Client: Which surface does my minibinder cover? The target is a phosphoribosyltransferase domain-containing protein from Bacillota.

Target sequence: MKNKTVKTQELTNNGQDWLRVTLDGRDFDLPFKQIGDRKVAFLDISGQVDFIEQMADLLVEQIQETGLEFDTLLNPVAKSNALAHAIASRLMKTVNPALTSTVVARKSKPGEHHLVEADYKSVTTNGSQTLYLTDEEAKSLQGRSVLLVDDVYGAGGATKALEELLAKAGAKKAGHVVCAVEKQPDLPKDLIYLYELPSYPAQS

Starting binder: DERRFRRLLREIRRRFKRMMKDPRDFEVFRYSWKYIRRAVRRAVEDGRDPKFVFRTPSGKRYVLRISRDGATLERLN

Predicted structure:
């Protein structure tokens, strides 16, 4: 479900191409970068306090308006950590005060105590990535309904890994929230997002 | 549509005041107000039917349903 109030516009400034994202009348410019054989609008939310706050407000608005119920969140480390916190904090103060903790799936083994792992392919790391939960984190999720959170939905590999972690922990997927999707023909019906990231074949 | 928007907001506020007697529960409504107001706008202008499910500090569950024609607030437990 795309947010209908968020607007995007492609523009060029001083030889650099940008995707302008407008959130409640405020503009945020994302650079186009070449990644592999494609030129893509690149979303990097790390350290972007204002951008994260504005996106979290709009994502929480969508989550609340659907009436979706869940017990906690799960996000993969690290780029979505601040986003997941901003979303959870807002929900804790509004519709779900019991949401006082969340779970972060790890990309390194958490010592010798882990119950579940799931692999996925990552374009930016040029290979497989593994996500882990500790035994304690997996037990904390058992029987619970979990909202998945991430910054971008791309090929869906990270999503499949998060879903596998939930299944192995005995948890249910309540839904899935991201800031943006890479433009593509088939998006999951349960996906909540704000805008699309265009990509183009790179020129030789 | 502005008259309908204001009428729905008054109706919703009144329903919450009647049903949420615990101050901790009412504070949840106060923090939710900006989201509710935006949802009422979309119900009036875009014909959307938003639904909020509140799980309050006192352990109560409420469902707020909004349409362009009215709002309901129901306690589930």
């Amino acid at each position: 479900m795309k947010n209908k109030t968020v607007k995007t516009q492609e523009l060029t400034n001083n030889g650099q191409d940008w995707l302008r994202v407008t959130l409640d009348g405020r503009d945020f410019d994302l650079p186009f970068k070449q990644i592999g054989d494609r030129k893509v609008a690149f979303l990097d939310i790390s350290g972007q306090v204002d951008f994260i706050e504005q996106m979290a407000d709009l994502l929480v608005e969508q989550i609340q308006e659907t009436g979706l119920e869940f017990d906690t969140l799960l996000n993969p480390v690290a780029k979505s950590n601040a986003l997941a916190h901003a979303i959870a904090s807002r929900l804790m103060k509004t519709v779900n005060p019991a949401l006082t903790s969340t779970v972060v799936a790890r990309k390194s083994k958490p010592g010798e105590h882990h119950l579940v792992e799931a692999d996925y392919k990552s374009v930016t790391t040029n290979g497989s990535q593994t996500l882990y939960l500790t035994d304690e984190e997996a037990k904390s999720l058992q029987g619970r309904s979990v909202l998945l959170v991430d910054d971008v939905y791309g090929a869906g590999g990270a999503t499949k890994a998060l879903e596998e972690l939930l299944a192995k922990a005995g948890a249910k997927k309540a839904g899935h929230v991201v800031c943006a999707v890479e433009k593509q023909p088939d998006l999951p019906k349960d996906l909540i997002y704000l805008y699309e990231l265009p990509s183009y074949p790179a020129q030789s | 549509d502005e008259r309908r928007f204001r009428r729905l907001l008054r109706e919703i506020r009144r329903r919450f005041k009647r049903m949420m007697k615990d101050p901790r529960d009412f504070e949840v409504f106060r923090y939710s107000w900006k989201y509710i107001r935006r949802a009422v706008r979309r119900a009036v202008e875009d014909g959307r039917d938003p639904k909020f499910v509140f799980r309050t500090p006192s352990g109560k569950r409420y469902v707020l349903r909004i349409s362009r024609d009215g709002a309901t607030l129901e306690r589930l437990n």

Consultant: It covers parts of two helices and the neighboring loops. Much of this target surface is acidic, with D24, D57, E61 and E65 on one side and E69 and D71 in a loop, while T94, V95 and P97 form a less polar patch. The binder meets it mainly with its second helix and first strand. All structures and effects here come from a prediction model, so real binding may differ. Each design is compared with the reference, the top-ranked sequence up to that point, initially your starting binder.

Client: What does R42Q do to the binder?

Consultant: Predicted affinity falls sharply. R42, on the second helix, forms salt bridges with the target's E61 and E65, and with glutamine the binder has no reliable placement. A shorter, neutral side chain probably cannot hold these carboxylates as arginine does.

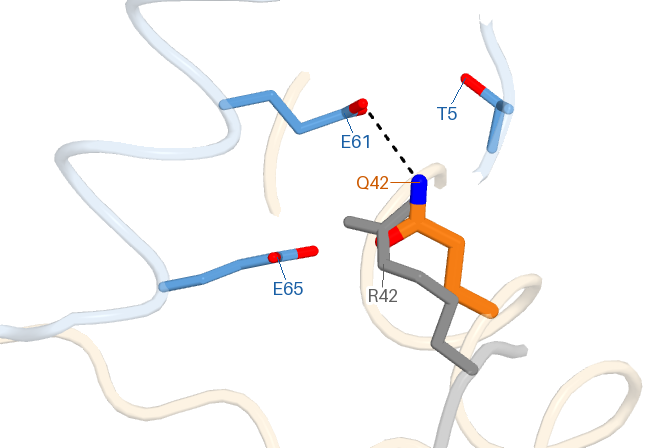
R42Q near the target's T5, E61 and E65, with the old side chain gray, the new one orange and target residues blue. The close-ups each come from a single predicted structure, whose polar contacts are dashed; the text follows the consensus of the predictions, so the two can differ.

Client: And F54K, on the first strand?

Consultant: It is predicted to destabilize the complex. F54 rests against the target's V95, whereas the lysine design has no dependable binding geometry. A charged tip likely suits this nonpolar neighbor less than a ring does.

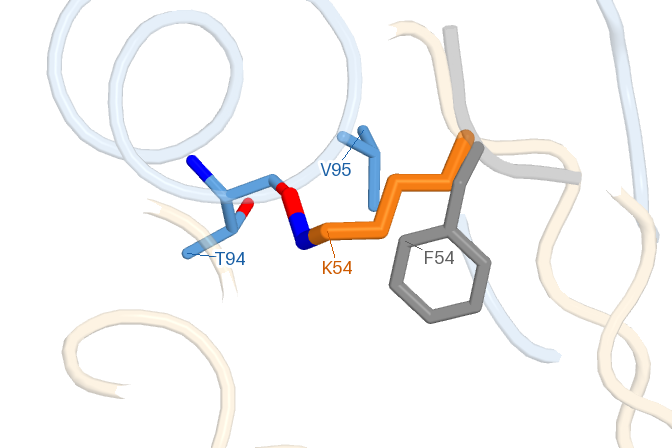
F54K beside the target's T94 and V95.

Client: What about V28L+F54Y?

Consultant: Predicted affinity rises, and this becomes the reference. Binder residue 28, on the second helix, trades contact with the target's T94 for P97, plausibly through leucine's longer reach. Y54 keeps the ring against V95. The binder's R38, R42 and R48 also gain salt bridges to D57, D24 and E65 respectively, while Y35 and R38 lose some packing. The edits arrive together, so neither can take sole credit.

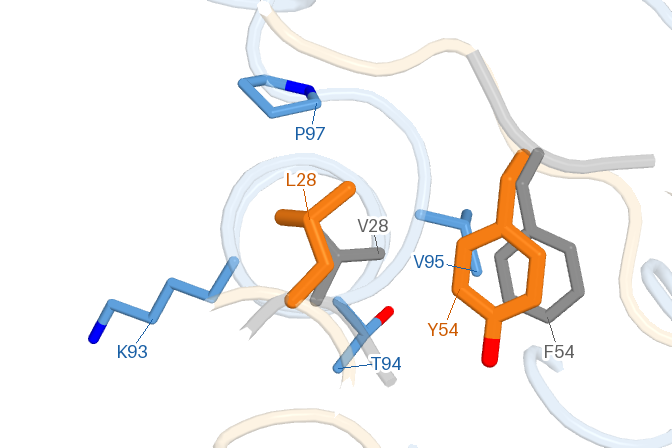
V28L+F54Y with the target's K93, T94, V95 and P97.

Client: How does R38D fare?

Consultant: The model expects a less stable complex. From the second helix, R38 pairs with the target's D24, D57 and E61. Aspartate gives up those salt bridges and puts a negative charge near E61, where repulsion probably adds to the cost.

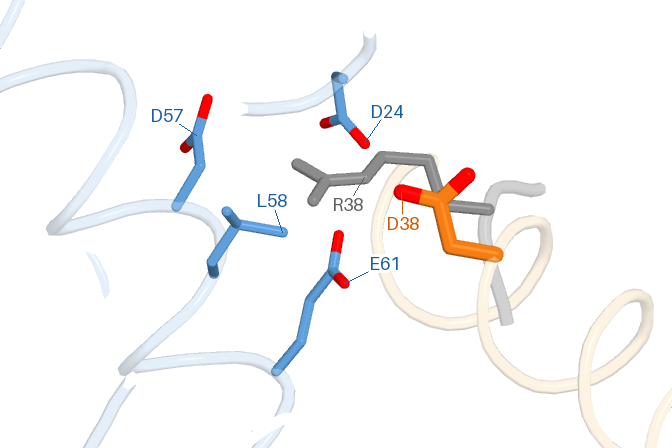
R38D among the target's D24, D57, L58 and E61.

Client: Suppose the binder takes L28N.

Consultant: Predicted affinity drops. L28 sits against the target's P97, but asparagine only grazes K93, T94 and P97. Its polar amide seems a poor substitute for leucine's hydrocarbon next to the proline ring.

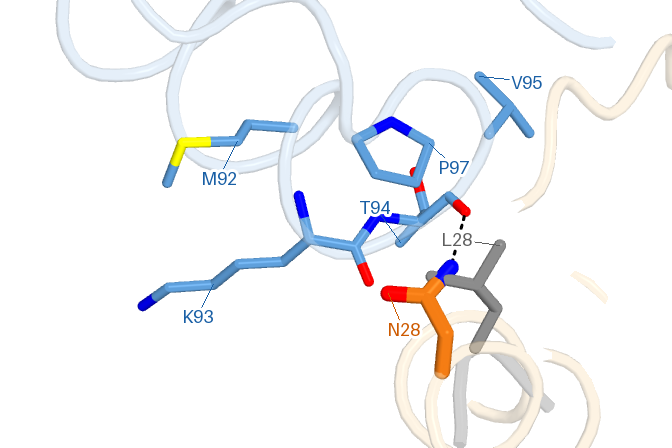
L28N near the target's stretch from M92 to V95, and P97.

Client: What happens with P50G+F52T?

Consultant: The pair is predicted to destabilize the complex. On the first strand, P50 only brushes the target's E65, and glycine makes no lasting contact. T52 settles against Q64, which F52 merely skims along with V95. Elsewhere, the binder's R38 loses its salt bridge to D57, and R42 swaps D24 for E65. A looser strand might be responsible, but the edits cannot be separated.

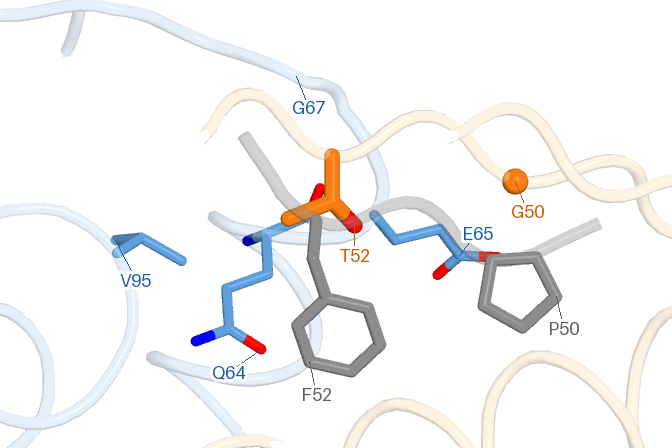
P50G+F52T with the target's Q64, E65, G67 and V95.

Client: And Y35N+R42Y, both on the second helix?

Consultant: Predicted affinity falls steeply. Y35 hydrogen-bonds to the target's D57 and R90 and lies against T94, while R42 pairs with D24 and E61. With both replaced, the model cannot place the binder with confidence. Asparagine lacks the ring's reach and tyrosine lacks arginine's charge, so either could contribute.

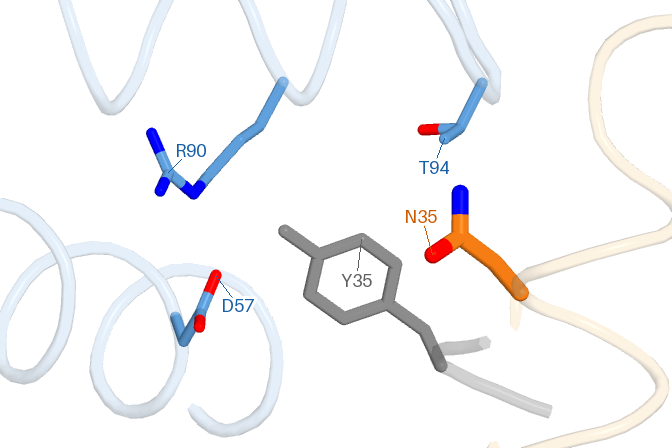
Y35N with the target's D57, R90 and T94.

Client: What does L28I give?

Consultant: A complex predicted to be less stable. Isoleucine touches the target's T94 instead of P97, as the original valine does, and the binder's R42 loses its salt bridge to D24. Both isoleucine and valine branch next to the backbone, which suggests that shape matters here as well as hydrophobicity.

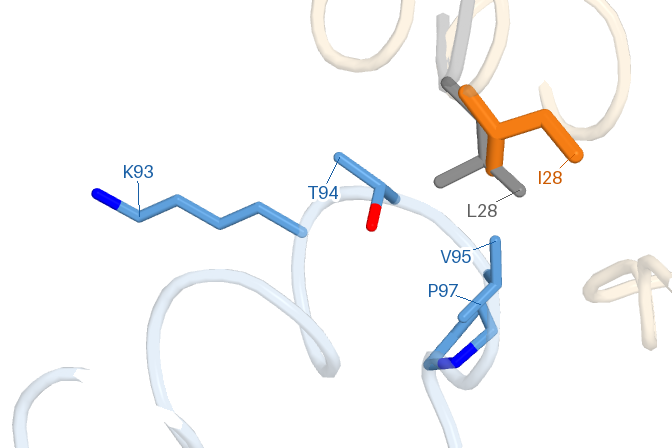
L28I beside the target's K93, T94, V95 and P97.

Client: How about K51H+R55W on the first strand?

Consultant: This design is predicted to destabilize the complex severely. K51 lies along the target's E65 and G67. R55 forms salt bridges with E69 and D71, plus a backbone hydrogen bond with V95. The edited binder finds no convincing position. Losing positive charge beside the acidic loop is a plausible cause, though each edit's share is unknown.

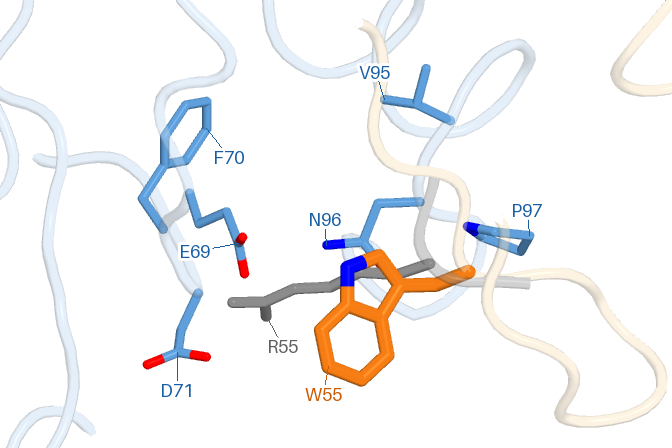
R55W near the target's E69, F70, D71, V95, N96 and P97.

Client: And R55Y+R61Y?

Consultant: There is a large fall in predicted affinity. The binder's R61, on the second strand, joins R55 in pairing with the target's E69. Tyrosines can donate hydrogen bonds but cannot balance the loop's charge, which may be why no trustworthy arrangement emerges. This does not tell us which arginine matters more.

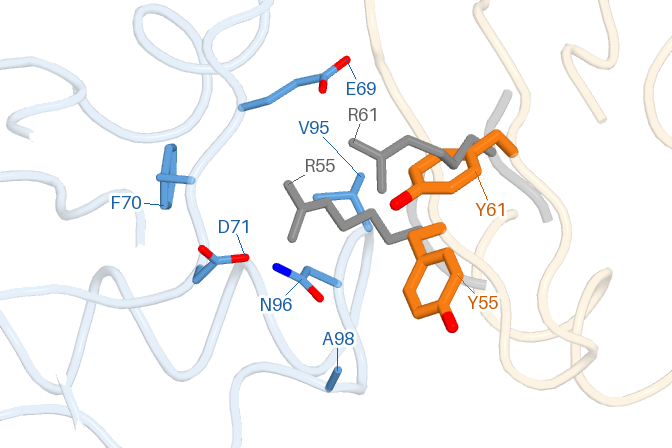
R55Y+R61Y with the target's E69, F70, D71, V95, N96 and A98.

Client: What comes of Y31N?

Consultant: It is predicted to stabilize the complex, so it joins V28L+F54Y in the reference. Y31, on the second helix, leans on the target's K93 and T94. Asparagine instead hydrogen-bonds to the backbone of K93. Carbonyls near the end of a helix often lack partners, so a small donor may serve better here than a bulky ring.

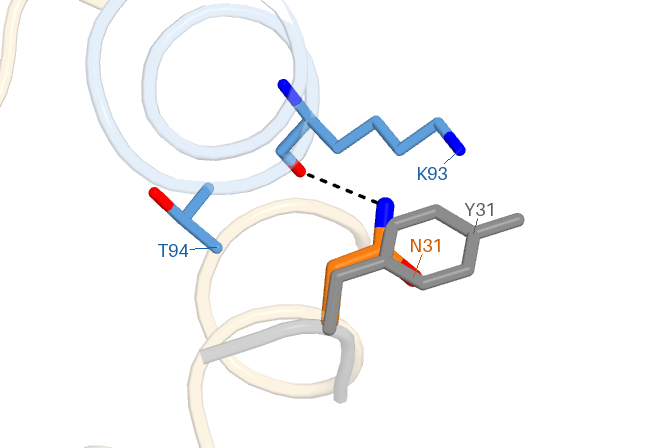
Y31N beside the target's K93 and T94.

Client: What if Y54F restores the original residue?

Consultant: Predicted affinity falls, and Y54 stays. Either ring touches the target's V95, and the phenylalanine design even adds contacts elsewhere, including a hydrogen bond from the binder's S32 to the backbone of T94. The comparison favors having the hydroxyl, but the contacts do not show why.

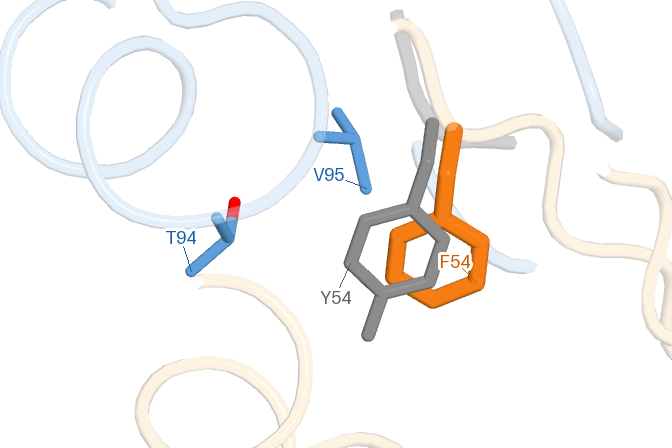
Y54F near the target's T94 and V95.

Client: How does L28F+Y54K compare?

Consultant: The complex is predicted to be much less stable. F28 extends leucine's contacts with the target's T94 and P97 to include K93 and V95. K54 leaves V95 and hydrogen-bonds to Q64 and the backbone of T94. These new contacts evidently do not compensate, though either edit could be behind the loss.

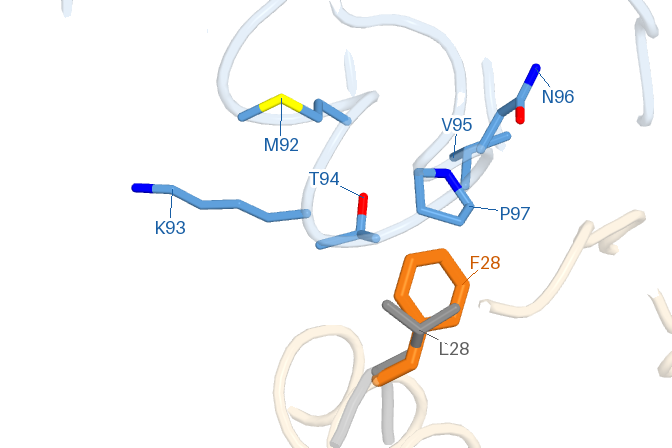
L28F against the target's stretch from M92 to P97.

Client: And L28F alone?

Consultant: Predicted affinity again drops sharply, so this edit suffices for a large loss even with Y54 present. The ring touches every target residue from K93 through P97, where leucine meets only T94 and P97. It may be too bulky for this spot; more contact need not mean a better fit.

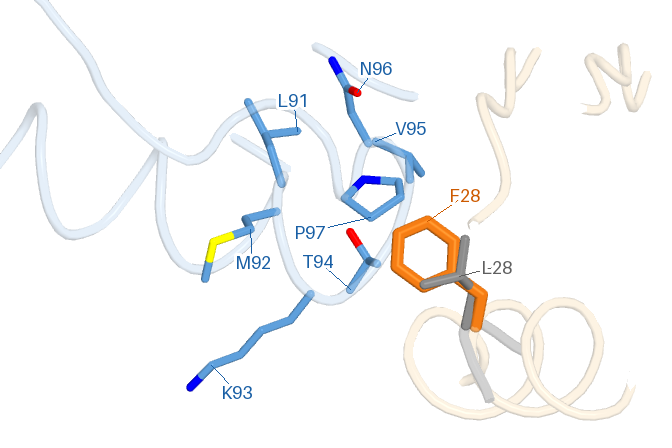
L28F with the target's residues from L91 to P97.

Client: What does P50F do?

Consultant: Predicted affinity rises, and the reference takes on F50. Where proline scarcely reaches the target's E65, phenylalanine lies against Q64 and E65, probably covering their side-chain carbons. The binder's K51 gains a backbone hydrogen bond with Q64, and R42 and R48 now reach the target's T5. Both the added ring and the removal of proline's backbone constraint could help.

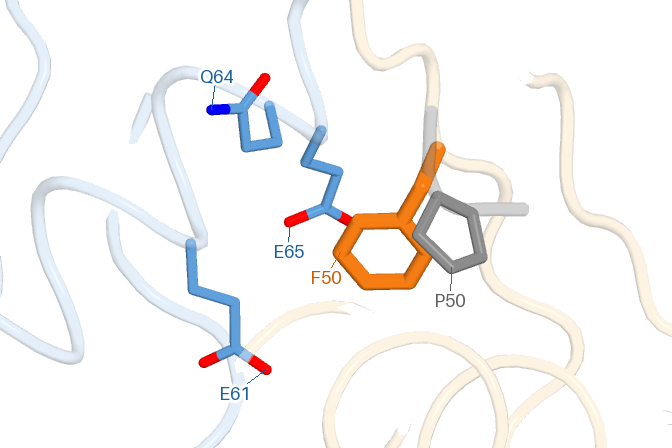
P50F beside the target's E61, Q64 and E65.

Client: And next door, K51Y?

Consultant: Predicted affinity is essentially unchanged, so the reference keeps K51. Both residues make the backbone hydrogen bond with the target's Q64 and touch G67. This position seems to work mainly through its main chain, with little need for the charge.

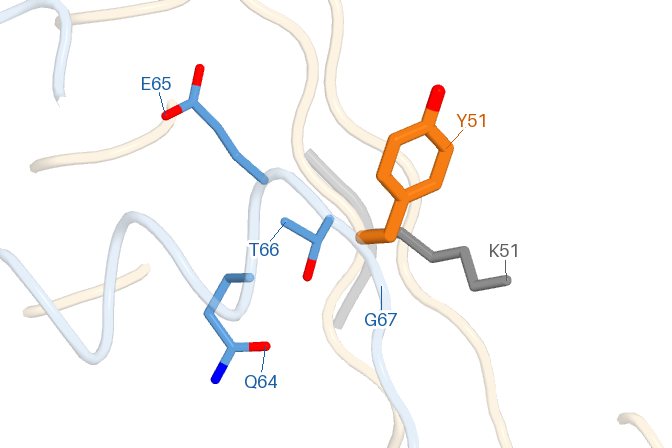
K51Y near the target's Q64, E65, T66 and G67.

Client: What about L28R+R48K?

Consultant: Together they are predicted to destabilize the complex strongly. R28 hydrogen-bonds to the backbone of the target's M92 and keeps T94, but loses P97. In a binder loop, K48 retains the salt bridge with E65 while giving up arginine's contact with K4 and hydrogen bond to T5. Both positions lose something, so the cost cannot be assigned to one.

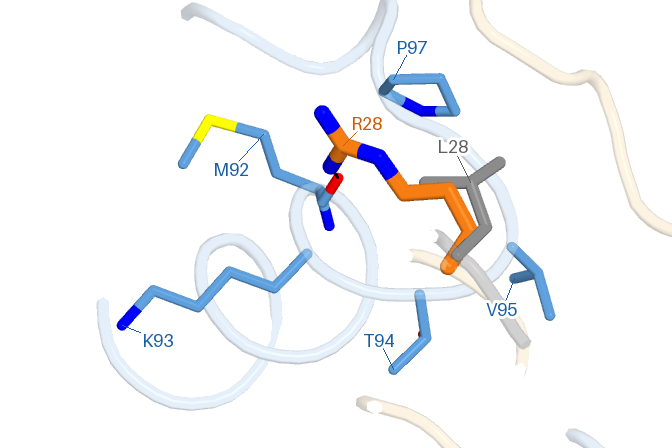
L28R with the target's M92, K93, T94, V95 and P97.

Client: And F50K?

Consultant: Predicted affinity falls a long way. Lysine still touches the target's E65, but forms no salt bridge with it and loses the ring's contact with Q64. The binder's Y35 also lets go of R90, and R42 of D24. Despite the acidic surroundings, this position appears to need a broad packing surface more than a positive charge.

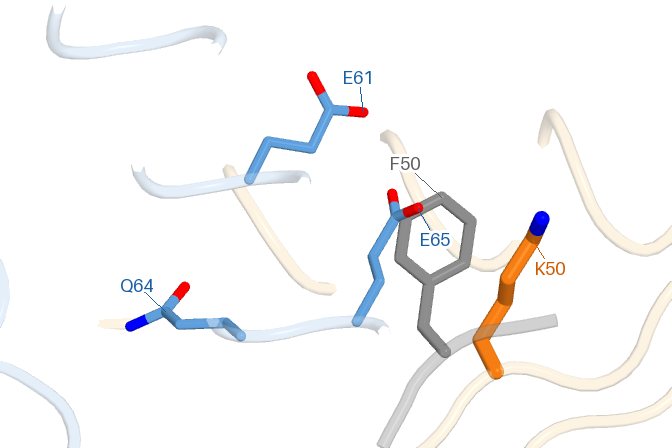
F50K near the target's E61, Q64 and E65.

Client: Which design comes out on top overall?

Consultant: The one carrying V28L+Y31N+P50F+F54Y. Its predicted affinity is far above that of the starting binder, and its interface is modelled with confidence.

Final binder: DERRFRRLLREIRRRFKRMMKDPRDFELFRNSWKYIRRAVRRAVEDGRDFKFVYRTPSGKRYVLRISRDGATLERLN

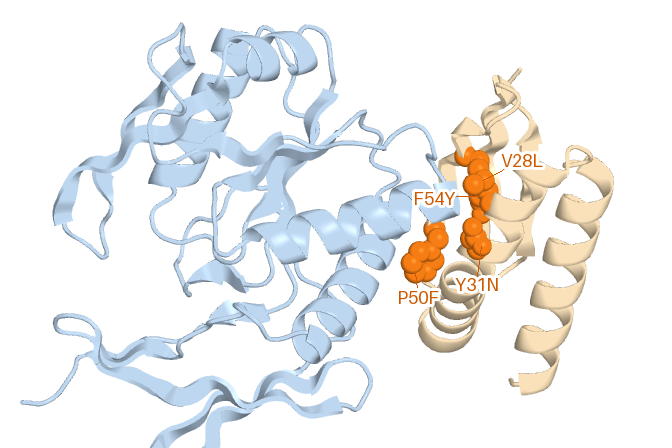
The whole final complex, with the target pale blue, the binder pale orange and side chains that differ from the start as orange spheres.

Client: So what does this target want from a binder?

Consultant: The predictions favor positive charges placed against its acidic clusters, above all the binder's R38 and R42 facing the target's D24 and E61. They also favor keeping R55 and R61 by the E69 and D71 loop, R48 by E65 and T5, and Y35 between D57 and R90, although those binder residues change only in paired edits.

Around these charges, fit matters. The binder does best with leucine at 28 against the target's T94 and P97, asparagine at 31 for the K93 backbone, phenylalanine at 50 over Q64 and E65, and tyrosine at 54 against V95. Position 51 accepts lysine or tyrosine, with its backbone hydrogen bond intact.

The predictions argue against an acid at binder position 38, a neutral residue at 42, lysine in place of the rings at 50 or 54, and a polar, beta-branched or aromatic side chain at 28.